The starting design is a nanobody that lays its CDR3 loop and part of its framework against a largely nonpolar surface of the target, a regulatory protein from Pseudofrankia. Every structure and binding effect here comes from computation, not measurement.

Target sequence: MREIPVDPAAIVAAVVMGEPEASMYQGEHRANRDGVPLWEVQVTVAVAGSGASTLRVKVAAASAPRLTLGQPVSVVGLKALAWEMGSRHGLAFSAAEIRPVGAPAAGKRES

Starting nanobody: QVQLVESGGGLVQPGGSLRLSCAASGFTFSYAFMNWYRQVPGQGLEWVTSIDTDGNTYYADSVKGRFTVSRDNPKSTVSLQMNSLKPEDTGVYYCMALGGSPREGYHWGQGTQVTVSS

Computed backbone of the complex, before any changes:
């Protein structure tokens, strides 16, 4: 099982498109190796020179991250895990943190 | 050079309708996740609606059922039909593009004023 770090410079912007949900397995809230609870957050990311994609990103936090739909965020320490099971394969994503960012400096009102 | 230009704002009575338009240029529009935000005086930006590259739509609970977002990729335009407008919908509406450009991930328009008042 291999984790592949995503180049931080490749992710130029992100927004929350699904509020944090507890990562569950057989009715239990999953945790990482240190016992910290896992959360899944749906995030749409812009990749430099490419299109936008929506990812389901796992993060470990003591309580649900305070994130709302449409919130601009930075995805810190994004990693991809390539998995295979028989003829099926895919990518799972994790991050060290999903951090709110301020809005860009558009939004001055001309009254 | 990336440019987003909103239009269609104005003054409307409660219960009325407006249609906002955002004309885009300088990037690959069909690759962009398109968004509408609004700024209410004295508050931060509020997310209103999004439309993804496949045409799936997403709405804030406060506007669901009243607002409809659409995109026209050949014309590089995203539109927001706003029906049953309320005074609480008053604000500056911004178009935002996520992706489609090699250098910046967020591209914001200049905004268009919507005022719902009797």

Numbering runs sequentially along each chain and follows no antibody scheme. In CDR3, Leu98 and Tyr106 cover target strands around Ala13. In CDR1, Phe33 rests on target Met17 and Thr44, while Tyr31 meets the target's Gly51 and Ala52. Framework residues Tyr37 and Trp47 lie against target Gly70, and Trp108 against target Pro104.

## Step 1: Positions 31, 50 and 106

What does Y31V/S50N/Y106S do? Binder Tyr31 forms a backbone hydrogen bond with target Ala52, and binder Ser50 grazes target Met17. Tyr106 covers target Ala13, Ala14 and Pro72 and hydrogen-bonds to the Ala14 backbone.

Predicted affinity falls. Val31 keeps the backbone bond, and Asn50 settles against Met17 as Phe33 and Trp47 leave it. Ser106 only brushes Ala13, so losing the ring is a likely cost.

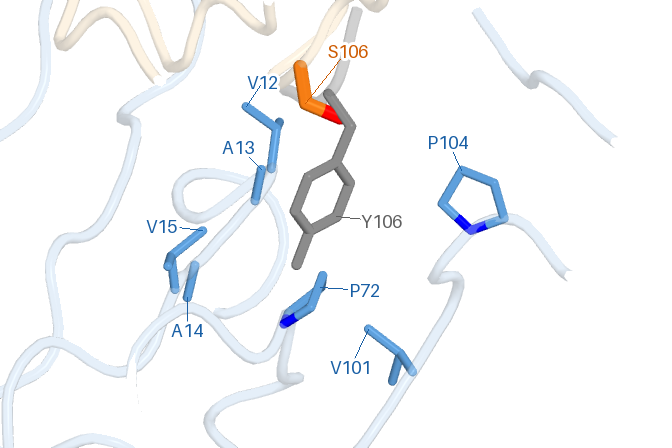
Y106S near target Ala13, Ala14 and Pro72, with the old side chain gray, the new one orange and target residues blue. Here and below, any dashes link polar atoms that lie close in one sampled model; the text follows the consensus of the predictions, so the two can differ.

## Step 2: Two loop residues

How does Y31N/P102S compare with the start? Tyr31 lies against target Gly51, and Pro102 skims target Ala48 and Gly49.

The ranking is about the same, so the start remains the working design. Both new residues keep the old contacts, including the bond to target Ala52, which uses backbone atoms and so needs no particular side chain.

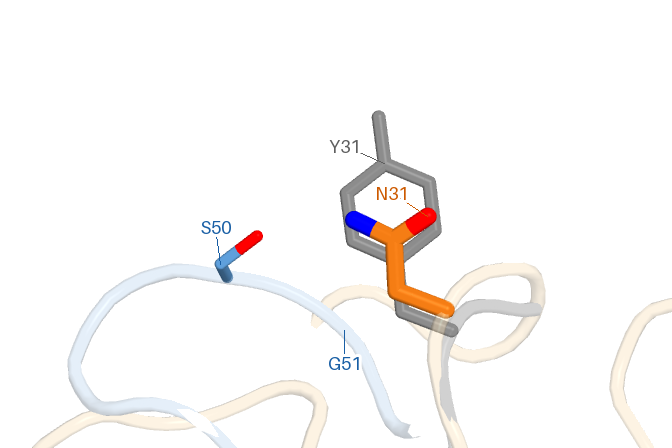
Y31N beside target Ser50 and Gly51.

## Step 3: Polar side chains

What follows from S50R/L98N/G105Q? Leu98 sits on target Ala13, Thr44 and Ala46. Binder Ser50 just reaches target Met17, and Gly105 lightly touches target Val12, Ala13 and Ala46.

The variant is far inferior by the score, and no reliable pose emerges. An amide at 98 probably suits this nonpolar patch poorly, though either bulkier swap could also interfere.

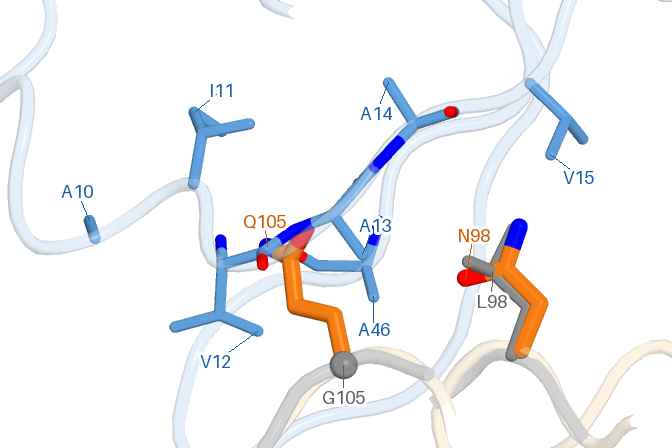
L98N/G105Q laid onto the earlier design's pose, near target Val12, Ala13 and Ala46.

## Step 4: Charges in CDR3

Where does L98V/G100E/G105K lead? It shortens Leu98 over the target strands and replaces two glycines that lightly touch target Ser50 and the Ala13 region, respectively.

Predicted affinity is much lower. The pose shifts, Val98 makes only glancing contacts, and Tyr31 loses its bond to target Ala52, although Tyr58 gains one to target Thr54. Valine may be too short, and the charges find no oppositely charged partners.

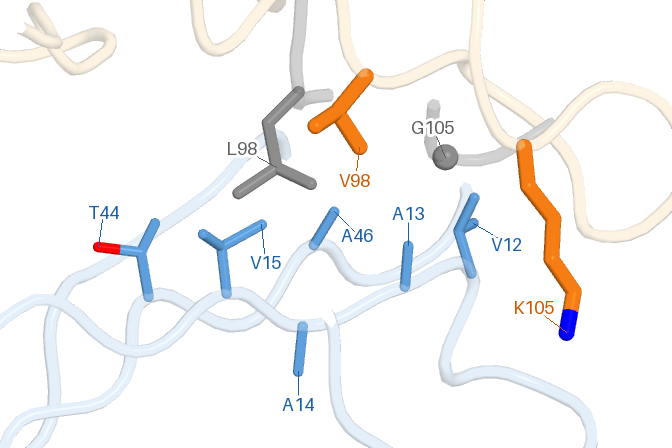
L98V/G105K near target Ala13, Val15 and Ala46.

## Step 5: Valine and glutamine

What happens with F33V/G105Q? Phe33 bridges target Met17 and Thr44, while Gly105 lies close to target Ala13.

This ranks far worse, with no dependable placement on the target. Valine may not span the gap the ring fills, or glutamine may crowd the loop.

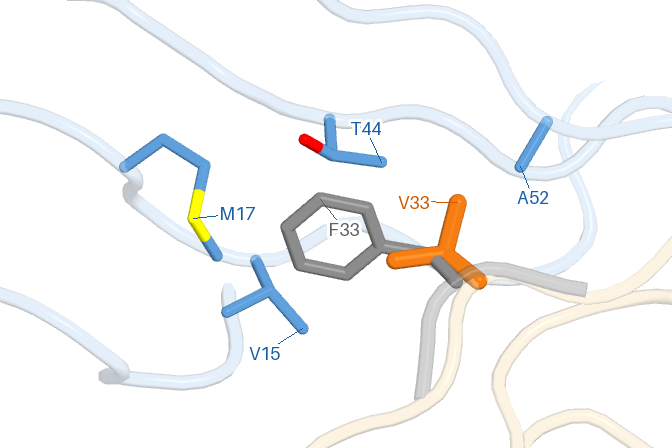
F33V near target Val15, Met17 and Thr44.

## Step 6: Tryptophan, proline and serine

How does F33W/G99P/G105S fare? It enlarges the ring on target Met17 and Thr44 and replaces two glycines that graze target Ala46.

The swaps are predicted to impair binding severely, and the complex cannot be modelled with confidence. Proline restricts the backbone and may distort CDR3. Every variant replacing Gly105 has ranked far worse, but always with other swaps present.

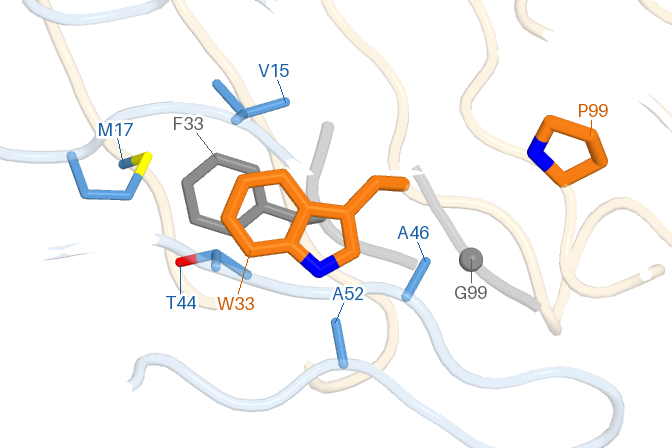
F33W/G99P near target Met17, Thr44 and Ala46.

## Step 7: Two aromatic positions

What is the effect of F33V/Y106A? Phe33 covers target Met17 and Thr44, and Tyr106 covers target Ala13, Ala14 and Pro72.

Predicted affinity falls sharply, and no convincing pose appears. Removing both rings probably strips away too much nonpolar contact.

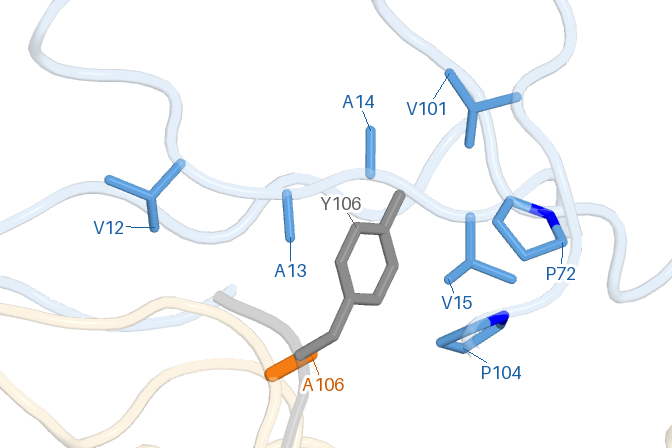
Y106A near target Ala13, Ala14 and Pro72.

## Step 8: Positions 98 and 106

What does L98M/Y106F bring? Leu98 contacts target Ala13, Thr44 and Ala46, and Tyr106 hydrogen-bonds to the backbone of target Ala14.

Predicted affinity rises, and this becomes the working design. Met98 adds target Ala14, Val15 and Val45 to leucine's contacts. Phe106 gives up the hydrogen bond but keeps its packing and reaches target Val101. Broader nonpolar contact seems to outweigh both that loss and the loss of Tyr31's backbone bond, though neither swap is tested alone.

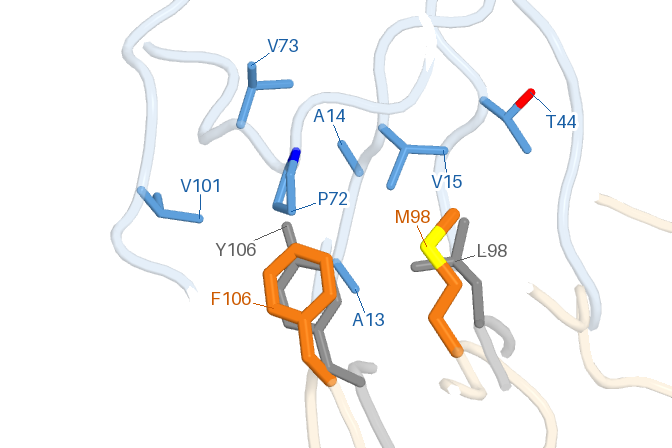
L98M/Y106F among target Ala13, Val15, Thr44, Pro72 and Val101.

## Step 9: Three rings exchanged

What comes of Y31Q/F33L/F106I? Tyr31 now only skims the target loop around Gly51. Phe33 touches target Val15, Met17 and Thr44, and Phe106 spans target Ala13, Ala14, Pro72 and Val101.

Predicted affinity is essentially unchanged, and the working design stays. Leu33 keeps only Thr44 and Ile106 only Ala13, while Gln31 restores the backbone bond to target Ala52. The contacts do not fully explain the tie, but sizeable aliphatic residues appear tolerable here.

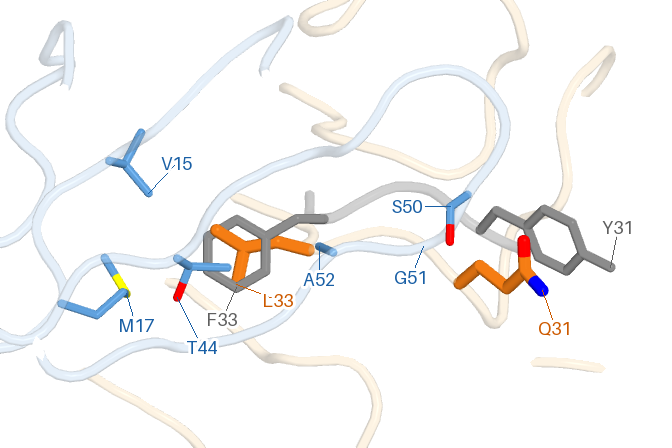
Y31Q/F33L near target Met17, Thr44, Gly51 and Ala52.

## Step 10: A pair of valines

How does F33V/M96V rank? Both Phe33 and Met96 touch target Val15, the methionine only faintly.

It ranks much worse and yields no trustworthy pose. All three variants with Val33 share this result, which casts suspicion on that swap without isolating it.

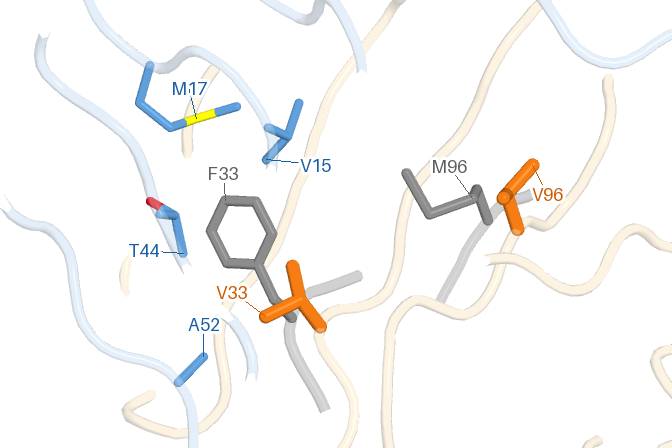
F33V/M96V near target Val15, Met17 and Thr44.

## Step 11: Redistributing bulk

What does F33W/G99I/P102G change? Phe33 lies on target Val15, Met17 and Thr44, Gly99 grazes target Ala46 and Ser50, and Pro102 skims target Ala48 and Gly49.

The result is inferior by the score. Trp33 trades Val15 for target Ala52, while Ile99 and Gly102 make only light contact. The added bulk seems to buy little, and glycine may loosen the loop.

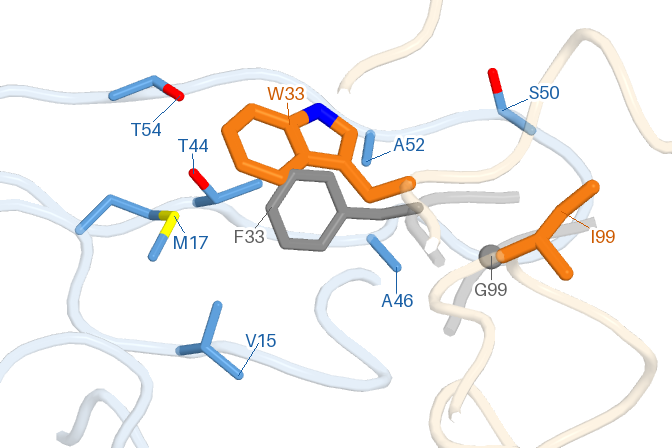
F33W/G99I near target Met17, Thr44, Ala46 and Ala52.

## Step 12: Revisiting CDR3

What about M98L/G100F/F106Y? It restores the starting residues where Met98 and Phe106 cover the target strands, and replaces Gly100, which brushes target Ser50.

Predicted affinity is lower. Phe100 gains target Ser50 and Gly51, and Tyr106 regains its hydrogen bond but loses target Val101. Leu98 holds only target Val15 and Thr44, again suggesting that broad strand coverage matters.

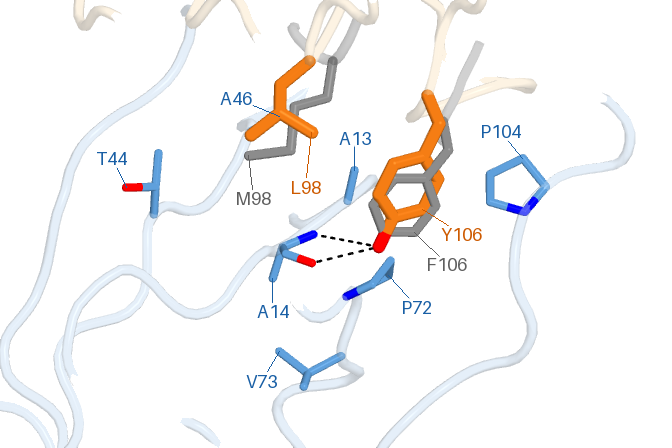
M98L/F106Y near target Ala13, Ala14, Thr44 and Pro72.

## Step 13: Two tyrosines and an aspartate

How does the model treat F33Y/P102Y/E104D? Phe33 occupies the target's Val15, Met17 and Thr44 patch, while Pro102 lightly touches target Ala48 and Gly49, and Glu104 target Val12.

The swaps are predicted to impair binding. Tyr102 presses more firmly on its loop, but Tyr33 leaves Val15 and Met17 for target Ala52, and Met98 loses target Val45. A hydroxyl at 33 may fit poorly beside these nonpolar residues.

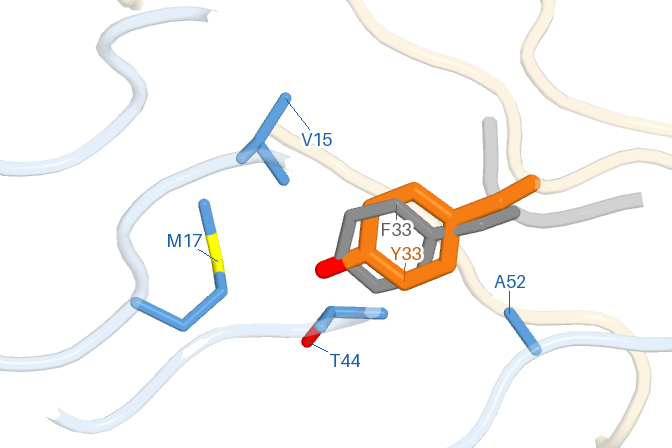
F33Y near target Val15, Met17, Thr44 and Ala52.

## Step 14: Positions 31, 33 and 102

What results from Y31S/F33Y/P102L? Tyr31 and Pro102 skim the target loop from Ala48 to Ala52, and Phe33 rests on target Val15, Met17 and Thr44.

Predicted affinity falls steeply. Ser31 has no stable contact, Leu102 just grazes target Val12, and Tyr33 keeps only Thr44. Met98 also loses target Val45 and Ala46, so the disturbance appears to reach the center of the interface.

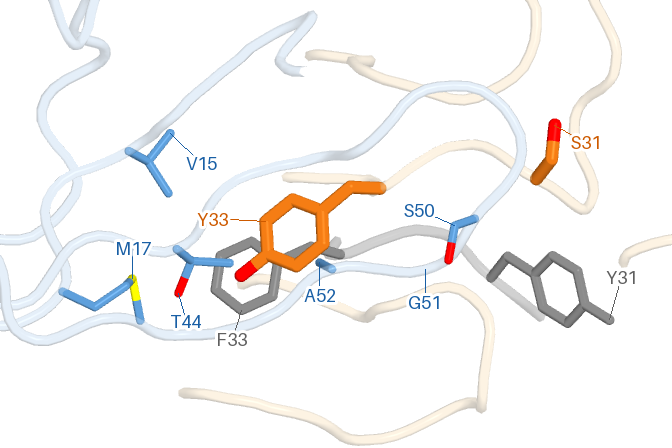
Y31S/F33Y near target Met17, Thr44 and Gly51.

## Step 15: Isoleucine, arginine and threonine

Where does F33I/G99R/S101T land? It replaces the ring on target Val15, Met17 and Thr44, along with Gly99 near target Ala46 and Ser101 near target Gly49.

It is much inferior by the score, with no credible pose. Isoleucine, like valine, branches next to the backbone, a shape that may not suit position 33. Arg99 could also be responsible.

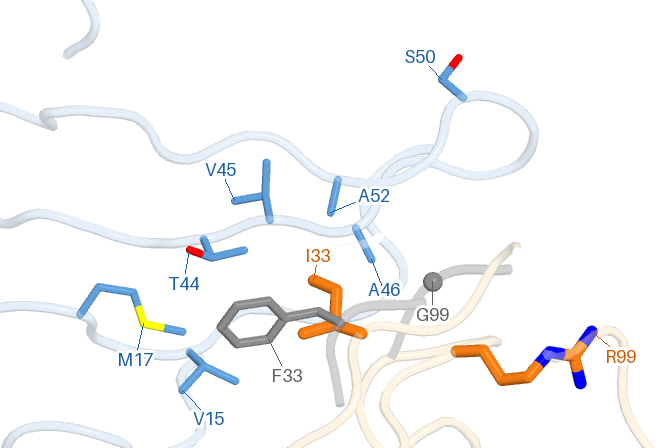
F33I/G99R near target Met17, Thr44 and Ala46.

## Step 16: Moving a phenylalanine

What does S50F/F106N do? Binder Ser50 grazes target Met17, and Phe106 covers target Ala13, Ala14, Pro72 and Val101.

Predicted affinity is far lower, and the placement is uncertain. Asparagine probably serves that nonpolar patch poorly, while Phe50 may crowd the area around Met17.

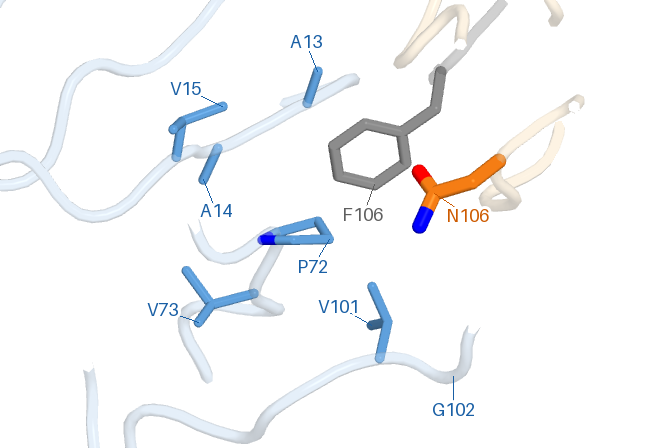
F106N near target Ala13, Pro72 and Val101.

## Step 17: A swap in each CDR

How does Y31R/Y58L/M98I compare? Tyr31 skims target Ser50 through Ala52, and Tyr58 brushes target Met17. Met98 spans target Ala13 through Val15 and Thr44 through Ala46.

The trio is predicted to improve binding and becomes the working design. Ile98 keeps Ala14 and Thr44 through Ala46, Leu58 lightly touches target Met17 and Leu69, and Arg31 bonds through its backbone to Ala52. Elsewhere, Ser101 gains a backbone hydrogen bond with target Gly49, Glu104 meets target Ala48, and Phe106 adds target Val73. Better seating of CDR3 may explain the gain, which cannot be assigned to one swap.

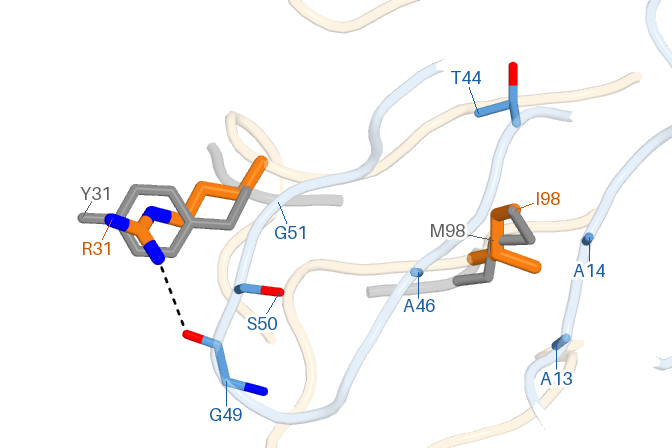
Y31R/M98I near target Ala14, Thr44, Ala46 and Gly51.

## Step 18: Positions 35, 98 and 100

What happens with N35S/I98V/G100T? Asn35 grazes target Val15, Ile98 covers target Ala14 and Thr44 through Ala46, and Gly100 shares a backbone hydrogen bond with target Ser50.

The variant ranks far worse and has no reliable pose. Valine again may be too short at 98, and threonine may disfavor the backbone shape that Gly100 adopts.

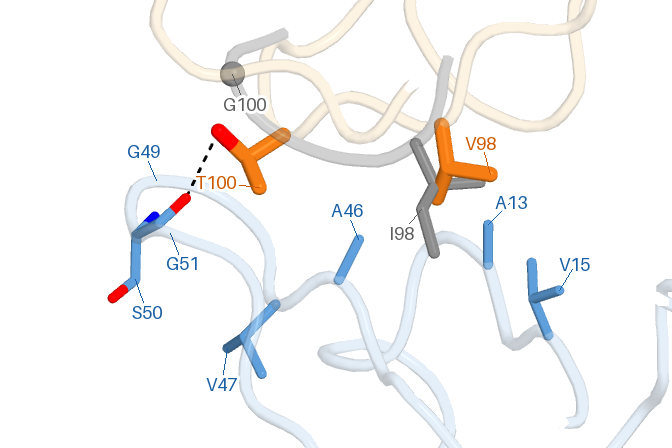
I98V/G100T near target Ala13, Ala46 and Ser50.

## What the predictions favor

The best design overall comes from step 17 and carries Y31R/Y58L/L98I/Y106F relative to the start. It ranks better than the start, and its interface is predicted with moderate confidence.

Final nanobody: QVQLVESGGGLVQPGGSLRLSCAASGFTFSRAFMNWYRQVPGQGLEWVTSIDTDGNTLYADSVKGRFTVSRDNPKSTVSLQMNSLKPEDTGVYYCMAIGGSPREGFHWGQGTQVTVSS

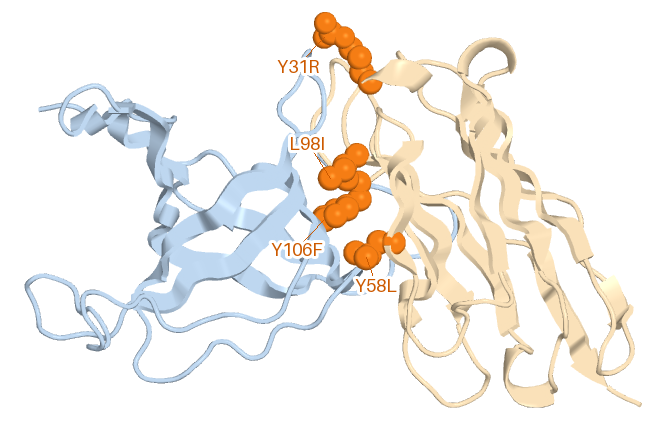
The whole final complex, with the target pale blue, the binder pale orange and side chains that differ from the start as orange spheres.

The predictions favor nonpolar coverage of the target's strands at three binder positions. Position 98 prefers isoleucine or methionine over target Ala14 and Thr44 through Ala46. Position 106 favors phenylalanine between target Ala13, Pro72 and Val101, and position 33 favors it over target Val15, Met17 and Thr44. Isoleucine at 106 and leucine at 33 are tolerated in one combination.

Around this core, binder residues 31, 100 and 101 make backbone hydrogen bonds to the target loop from Gly49 to Ala52, with varied side chains accepted at 31. Framework Tyr37, Leu45, Trp47 and Trp108 complete the interface.

The predictions disfavor valine or asparagine at 98, small or polar residues at 106, and valine, isoleucine, tyrosine or tryptophan at 33. They also argue against replacing the CDR3 glycines at 99, 100 and 105. Because every step combines swaps, these are patterns across variants and not proven effects of single residues.